Researcher: What surface does the nanobody cover on this target, a helix-turn-helix DNA binding domain protein from an unclassified Casjensviridae virus?

The target sequence is MEYWVRHRVQNHSIRAIARSEGVQPSTIMRRIRHVERARIDPTFSTAVDAMILSTRQQMNLKHEATA

The starting nanobody is QVQLVESGGGLVQPGGSLRLSCAASGSFFSFLAHGWYRQAPGKQRELVAHIDSYGRTNYADSVKGRFTISRDNAKNTVYLQMNSLKPEDTAVYYCNEAFVGLTPGGRRLYVTYDSWGQGTQVTVSS

Structure prediction before any mutation:
Amino acid sequence: MEYWVRHRVQNHSIRAIARSEGVQPSTIMRRIRHVERARIDPTFSTAVDAMILSTRQQMNLKHEATA
Amino acid sequence: QVQLVESGGGLVQPGGSLRLSCAASGSFFSFLAHGWYRQAPGKQRELVAHIDSYGRTNYADSVKGRFTISRDNAKNTVYLQMNSLKPEDTAVYYCNEAFVGLTPGGRRLYVTYDSWGQGTQVTVSS
């Protein structure tokens, strides 16, 4: 789940994530794809959307505090 | 509706061992992070052990080397093996299930969708 959040919510590139984790980009891509496949289930997708909203609100609060 | 049921607590002598179990009823167990927390009387709840959706573990310094978190995705169950128990380990132990995210600075986020069990008492007394 963490790699998907870093890529889709925090706009980090797959290569940057792989570099920071010390793994191949294909490992990051596979784990992201695993989450994307699971989101076909509406219950799971709704839960993920709620997490995305909460995560983006935390990022926005940090950004405004530094502005 | 996700429910978490802890079991395996009890009374044990110092140096003894216990294994806690936490059974989850949800459908997305393998995508979630799990943790064991504890709360002693008059103290705040503290993280004991955490396992993320990739199987990476993290422990409080006070339990490192003595406690092991694990899980069985086929059984939707999280375990805490507690060895070399000390009186200061006496607390109510809680299981948690949650999504985990990271801040831009790389720190872990524990966001909404938290599920907690009822707790199980662990008492270490001579």

Modeller: It covers a mostly helical face, with hydrophobic residues around the target's M1, F44 and M51 and charged ones such as E2, R6 and R31 nearby. The structures are computed, and each mutation's effect is read from how a prediction rates the interface, so nothing here is measured. Nanobody numbering is sequential along the chain.

Researcher: What does V to T at position 111, in CDR3, do?

Modeller: The score is essentially unchanged. V111 only grazes the target's M51, S54, T55 and Q58, and threonine finds no steady partner. The pose shifts, with contacts traded elsewhere, and the starting design remains the running best.

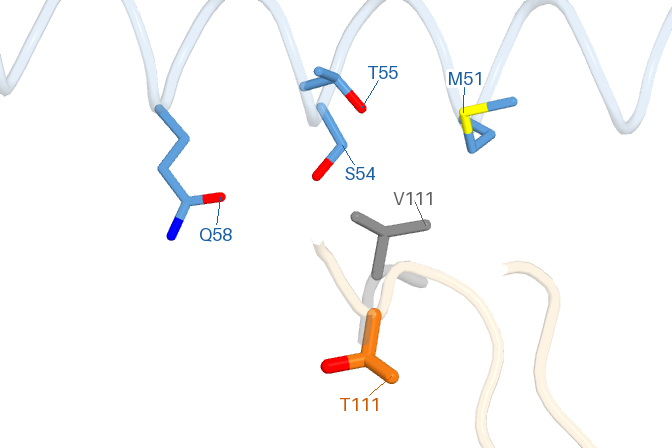
V to T at position 111 near M51, S54, T55 and Q58, with the old side chain gray, the new one orange and target residues blue. Each close-up shows one of several predicted models, with close polar atoms joined by dashes; the text counts only contacts that most of the models share.

Researcher: And Y to W at position 54, in CDR2?

Modeller: That is expected to hurt. Y54 hydrogen-bonds to the target backbone at M1, E2 and Y3 and rests against its E2, Y3 and R31. Tryptophan yields no reliable pose, perhaps because it is bulkier and lacks the hydroxyl.

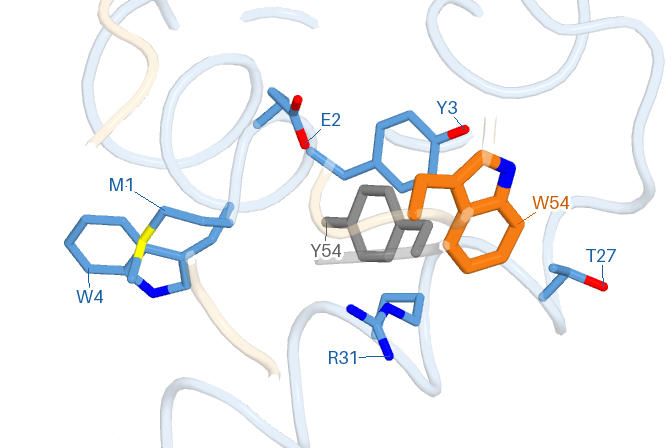
Y to W at position 54 near the target's M1, E2, Y3 and R31.

Researcher: What about G to R at position 101, in CDR3?

Modeller: It makes little difference. Glycine has no lasting contact, while arginine reaches the target's T55 and M59 in a shifted pose. It also nears the target's R56, and that like charge may offset the added packing.

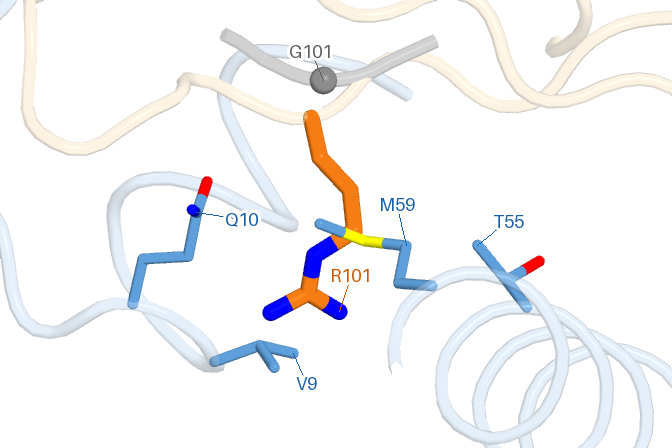
G to R at position 101 near the target's Q10, T55 and M59, with the old binder laid onto the new pose.

Researcher: Take F to H at position 28, in CDR1, together with S to R at position 53, in CDR2.

Modeller: That design is far inferior by the score. F28 lies against the target's T43 and F44, and S53 hydrogen-bonds to its M1 backbone. With both replaced, the placement is uncertain, and neither mutation can be blamed alone.

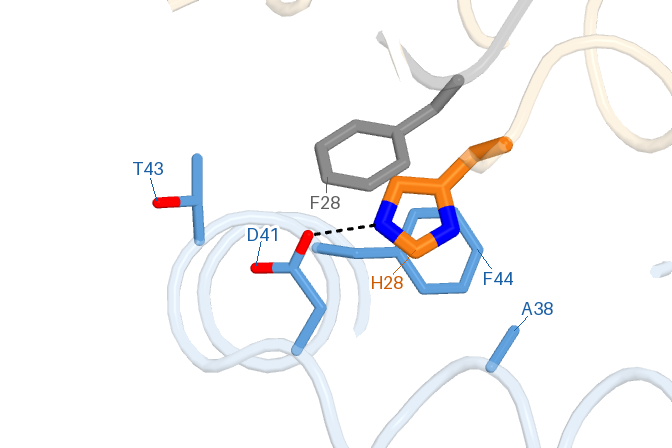
F to H at position 28 near the target's A38, D41, T43 and F44.

Researcher: How does Y to F at position 54 fare?

Modeller: It is inferior by the score, and gives no dependable pose. Phenylalanine keeps the ring and drops only the hydroxyl, which suggests that the hydrogen bonding to the start of the target chain matters.

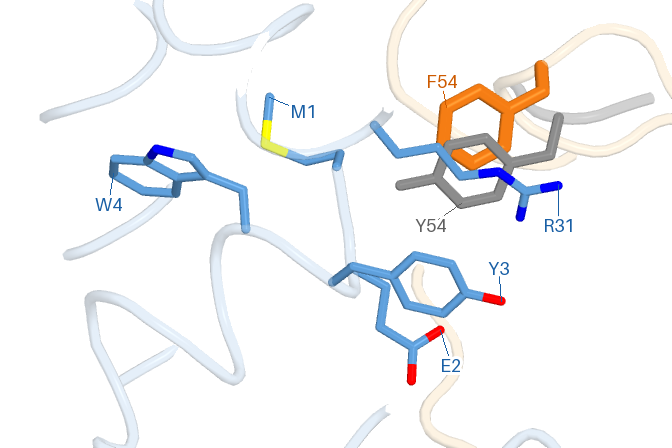
Y to F at position 54 near the target's M1, E2, Y3 and R31.

Researcher: And F to R at position 31, in CDR1?

Modeller: Expect it to hurt badly. F31 nestles among the target's M1, H34, V35, A38 and F44, a largely nonpolar patch that probably suits a ring better than a flexible, charged chain. The prediction cannot place this variant with confidence.

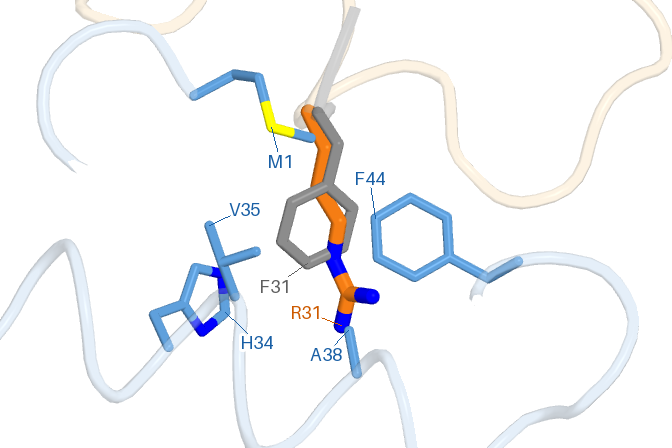
F to R at position 31 near the target's M1, H34, V35, A38 and F44, with the variant laid onto the earlier pose.

Researcher: What happens with D to F at position 52, in CDR2?

Modeller: The design is inferior by the score. D52 sits near the target's E2, so removing its like charge might seem useful, yet phenylalanine leaves the pose uncertain. The contacts don't explain why.

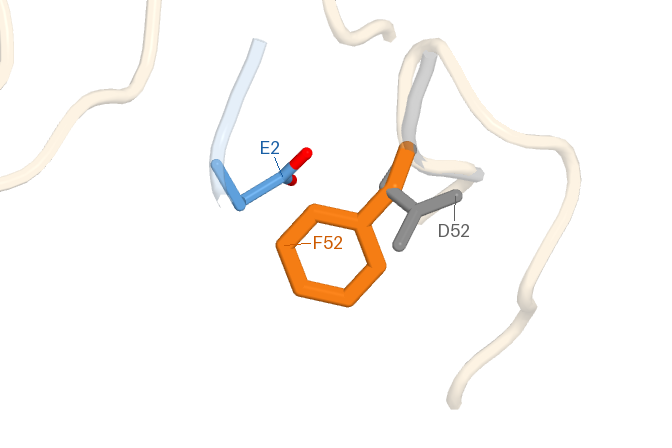
D to F at position 52 near the target's E2, with the variant laid onto the earlier pose.

Researcher: What about L to W at position 32, in CDR1, with F to L at position 99, in CDR3?

Modeller: The pair is far superior by the score and becomes the running best. L32 has no steady contact, whereas W32 covers the target's M1, F44, A47, V48 and M51, much of it ground that F99 held. In the shifted pose, L99 keeps the target's M1 and M51 and adds V5 and I52. Together they seem to fill the hydrophobic surface more completely, though their shares can't be separated.

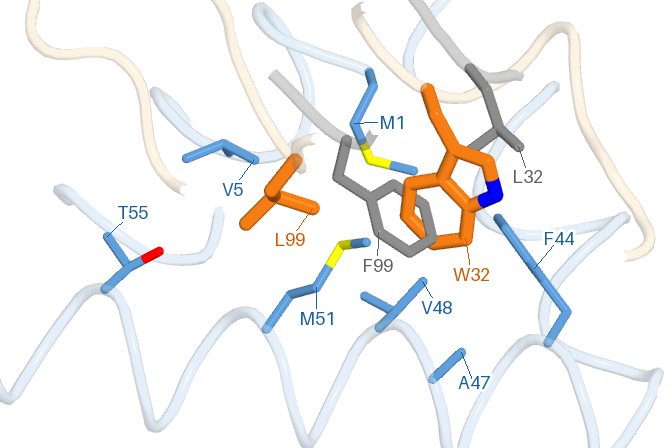
L to W at position 32 and F to L at position 99 near the target's M1, V5, F44, A47, V48 and M51.

Researcher: On that background, how does Y to E at position 54 do?

Modeller: It is expected to hurt. Glutamate forms a salt bridge with the target's R31 but gives up tyrosine's backbone hydrogen bonds and packing. The pose moves, and W32 loses the target's V48 and M51. The charge pair apparently cannot replace a ring bearing a hydroxyl.

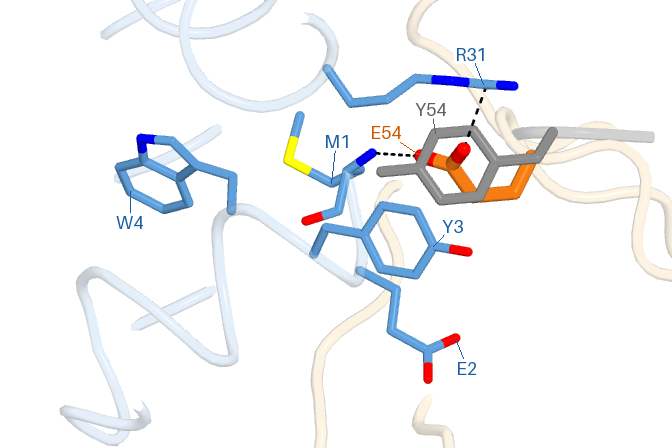
Y to E at position 54 near the target's M1, E2, Y3 and R31.

Researcher: And G to T at position 101?

Modeller: This is expected to help, and it joins the running best. Where glycine offers no steady contact, threonine hydrogen-bonds to the target's Q10 and packs against its T55. A small, uncharged polar side chain plausibly suits these neighbours better than arginine does.

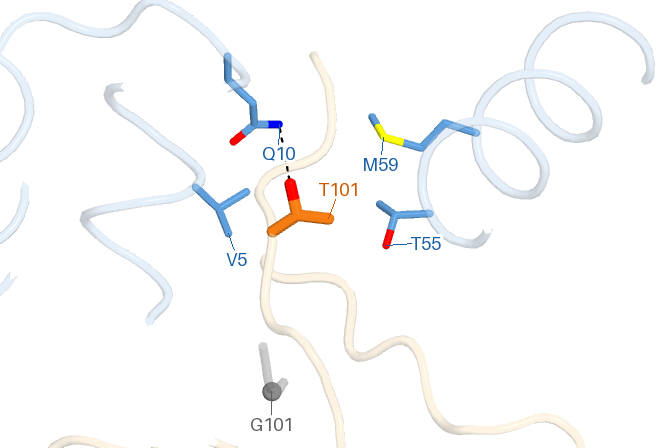
G to T at position 101 near the target's Q10 and T55, with the old binder laid onto the new pose.

Researcher: What does F to A at position 28 do?

Modeller: By the score, it is inferior. In the running best, F28 touches the target's A38, D41 and F44. Alanine keeps only F44, probably because it is too short to span the patch.

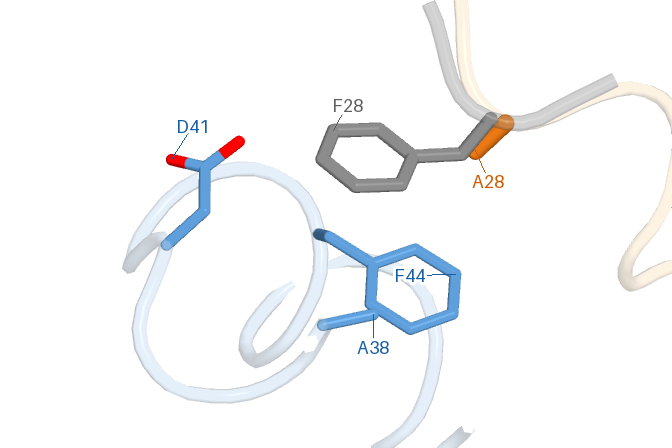
F to A at position 28 near the target's A38, D41 and F44.

Researcher: How about L to D at position 102, in CDR3?

Modeller: The score is about level, so leucine stays. Aspartate swaps packing against the target's R6 for a salt bridge with it, and the backbone hydrogen bond to the target's Q10 survives. Elsewhere the binder's R56 and R108 lose salt bridges to the target's E2 while S53 gains hydrogen bonds to it, so the changes may cancel.

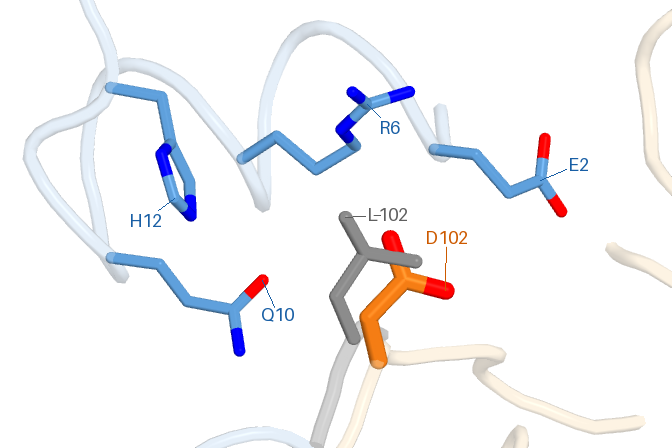
L to D at position 102 near the target's R6 and Q10.

Researcher: And F to V at position 31?

Modeller: The design is far inferior by the score. Valine touches the target's M1 and F44 but loses the H34, V35 and A38 contacts that phenylalanine makes. Being hydrophobic seems insufficient here without the ring's reach.

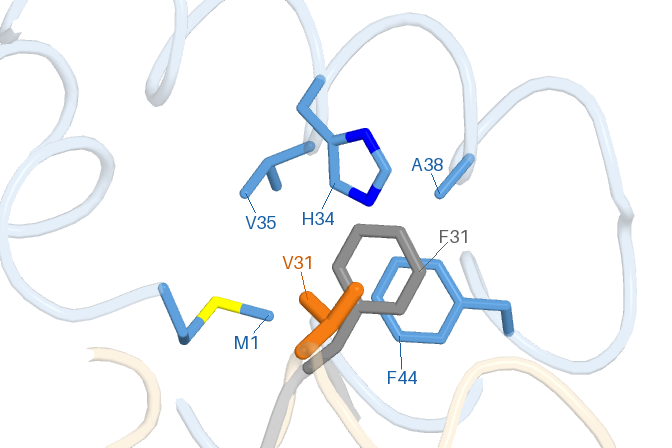
F to V at position 31 near the target's M1, H34, V35, A38 and F44.

Researcher: Consider F to Y at position 31 with V to I at position 111.

Modeller: Together they are expected to hurt. Y31 keeps phenylalanine's packing and adds a hydrogen bond to the target's H34, while I111 rests on the target's T55 and Q58 as valine does. The binder's R108 loses a salt bridge to the target's E21, but the contacts at the mutated positions don't explain the decline, and either mutation could be responsible.

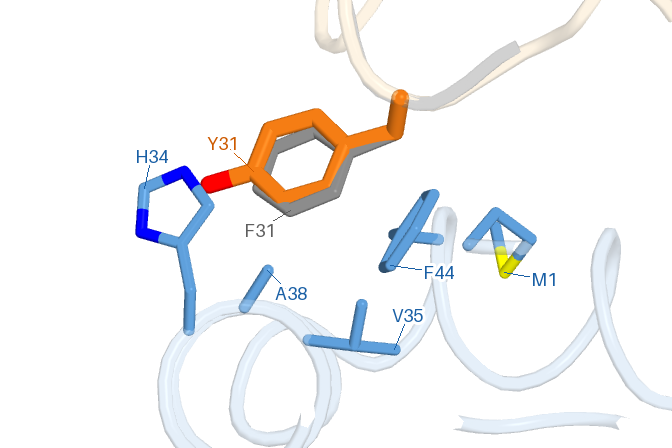
F to Y at position 31 near the target's H34, V35, A38 and F44.

Researcher: What about F to K at position 28?

Modeller: It comes out roughly even, and phenylalanine stays. Lysine loses the target's D41 but still lies against A38 and F44. Given the alanine result, its long carbon chain probably stands in for the ring.

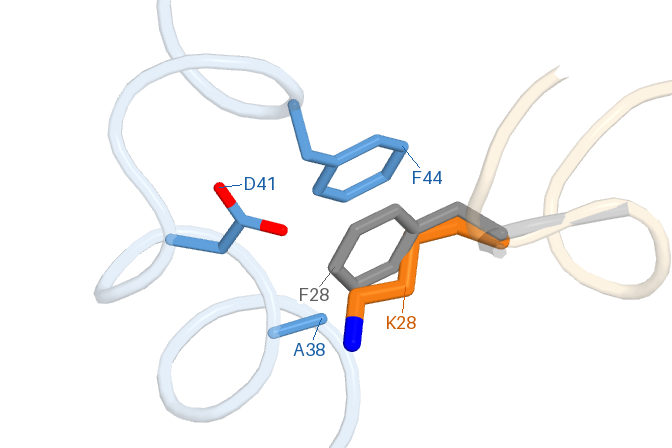
F to K at position 28 near the target's A38, D41 and F44.

Researcher: And V to T at position 111, now with W32, L99 and T101 in place?

Modeller: Here it is superior by the score and becomes the running best. V111 by now packs against the target's T55 and Q58. Threonine, similar in shape, hydrogen-bonds to both and packs against S54 and T55. The binder's S53 also gains hydrogen bonds to the target's E2, though T101 loses its bond to Q10. This mutation is neutral in the starting design, so its benefit probably depends on a pose that brings the hydroxyl within reach.

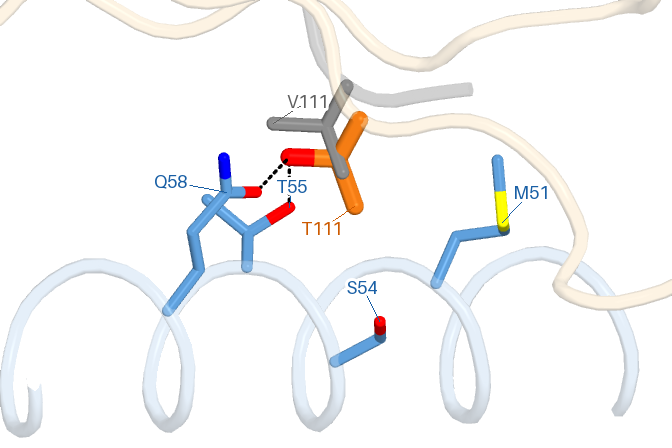
V to T at position 111 near the target's M51, S54, T55 and Q58.

Researcher: Which design is best overall?

Modeller: That last one, carrying W32, L99, T101 and T111. It is far superior to the start by the score, with a confidently predicted interface.

Its sequence is QVQLVESGGGLVQPGGSLRLSCAASGSFFSFWAHGWYRQAPGKQRELVAHIDSYGRTNYADSVKGRFTISRDNAKNTVYLQMNSLKPEDTAVYYCNEALVTLTPGGRRLYTTYDSWGQGTQVTVSS

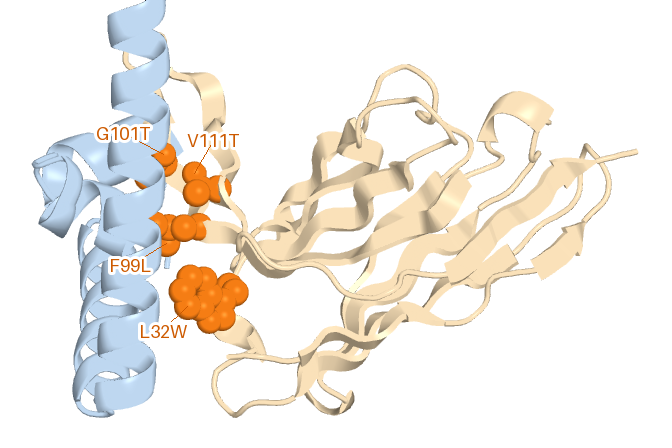
The whole final complex, with the target pale blue, the binder pale orange and side chains that differ from the start as orange spheres.

Researcher: So what does this target want from a binder?

Modeller: The predictions favor a well-filled hydrophobic centre: the binder's W32 and L99 together over the target's M1, V5 and the helix from F44 to I52, with F31 against its H34, V35, A38 and F44. Binder position 28 seems to need length, from phenylalanine or lysine. At position 54 they favor tyrosine, whose ring and hydroxyl suit the start of the target chain. Small polar threonines at 101 and 111 suit the target's Q10, T55 and Q58 once the centre is filled, while 102 accepts leucine or aspartate.

They argue against valine or arginine at 31, alanine at 28, phenylalanine at 52, and tryptophan, phenylalanine or glutamate at 54. A new salt bridge alone is no reason to expect tighter binding.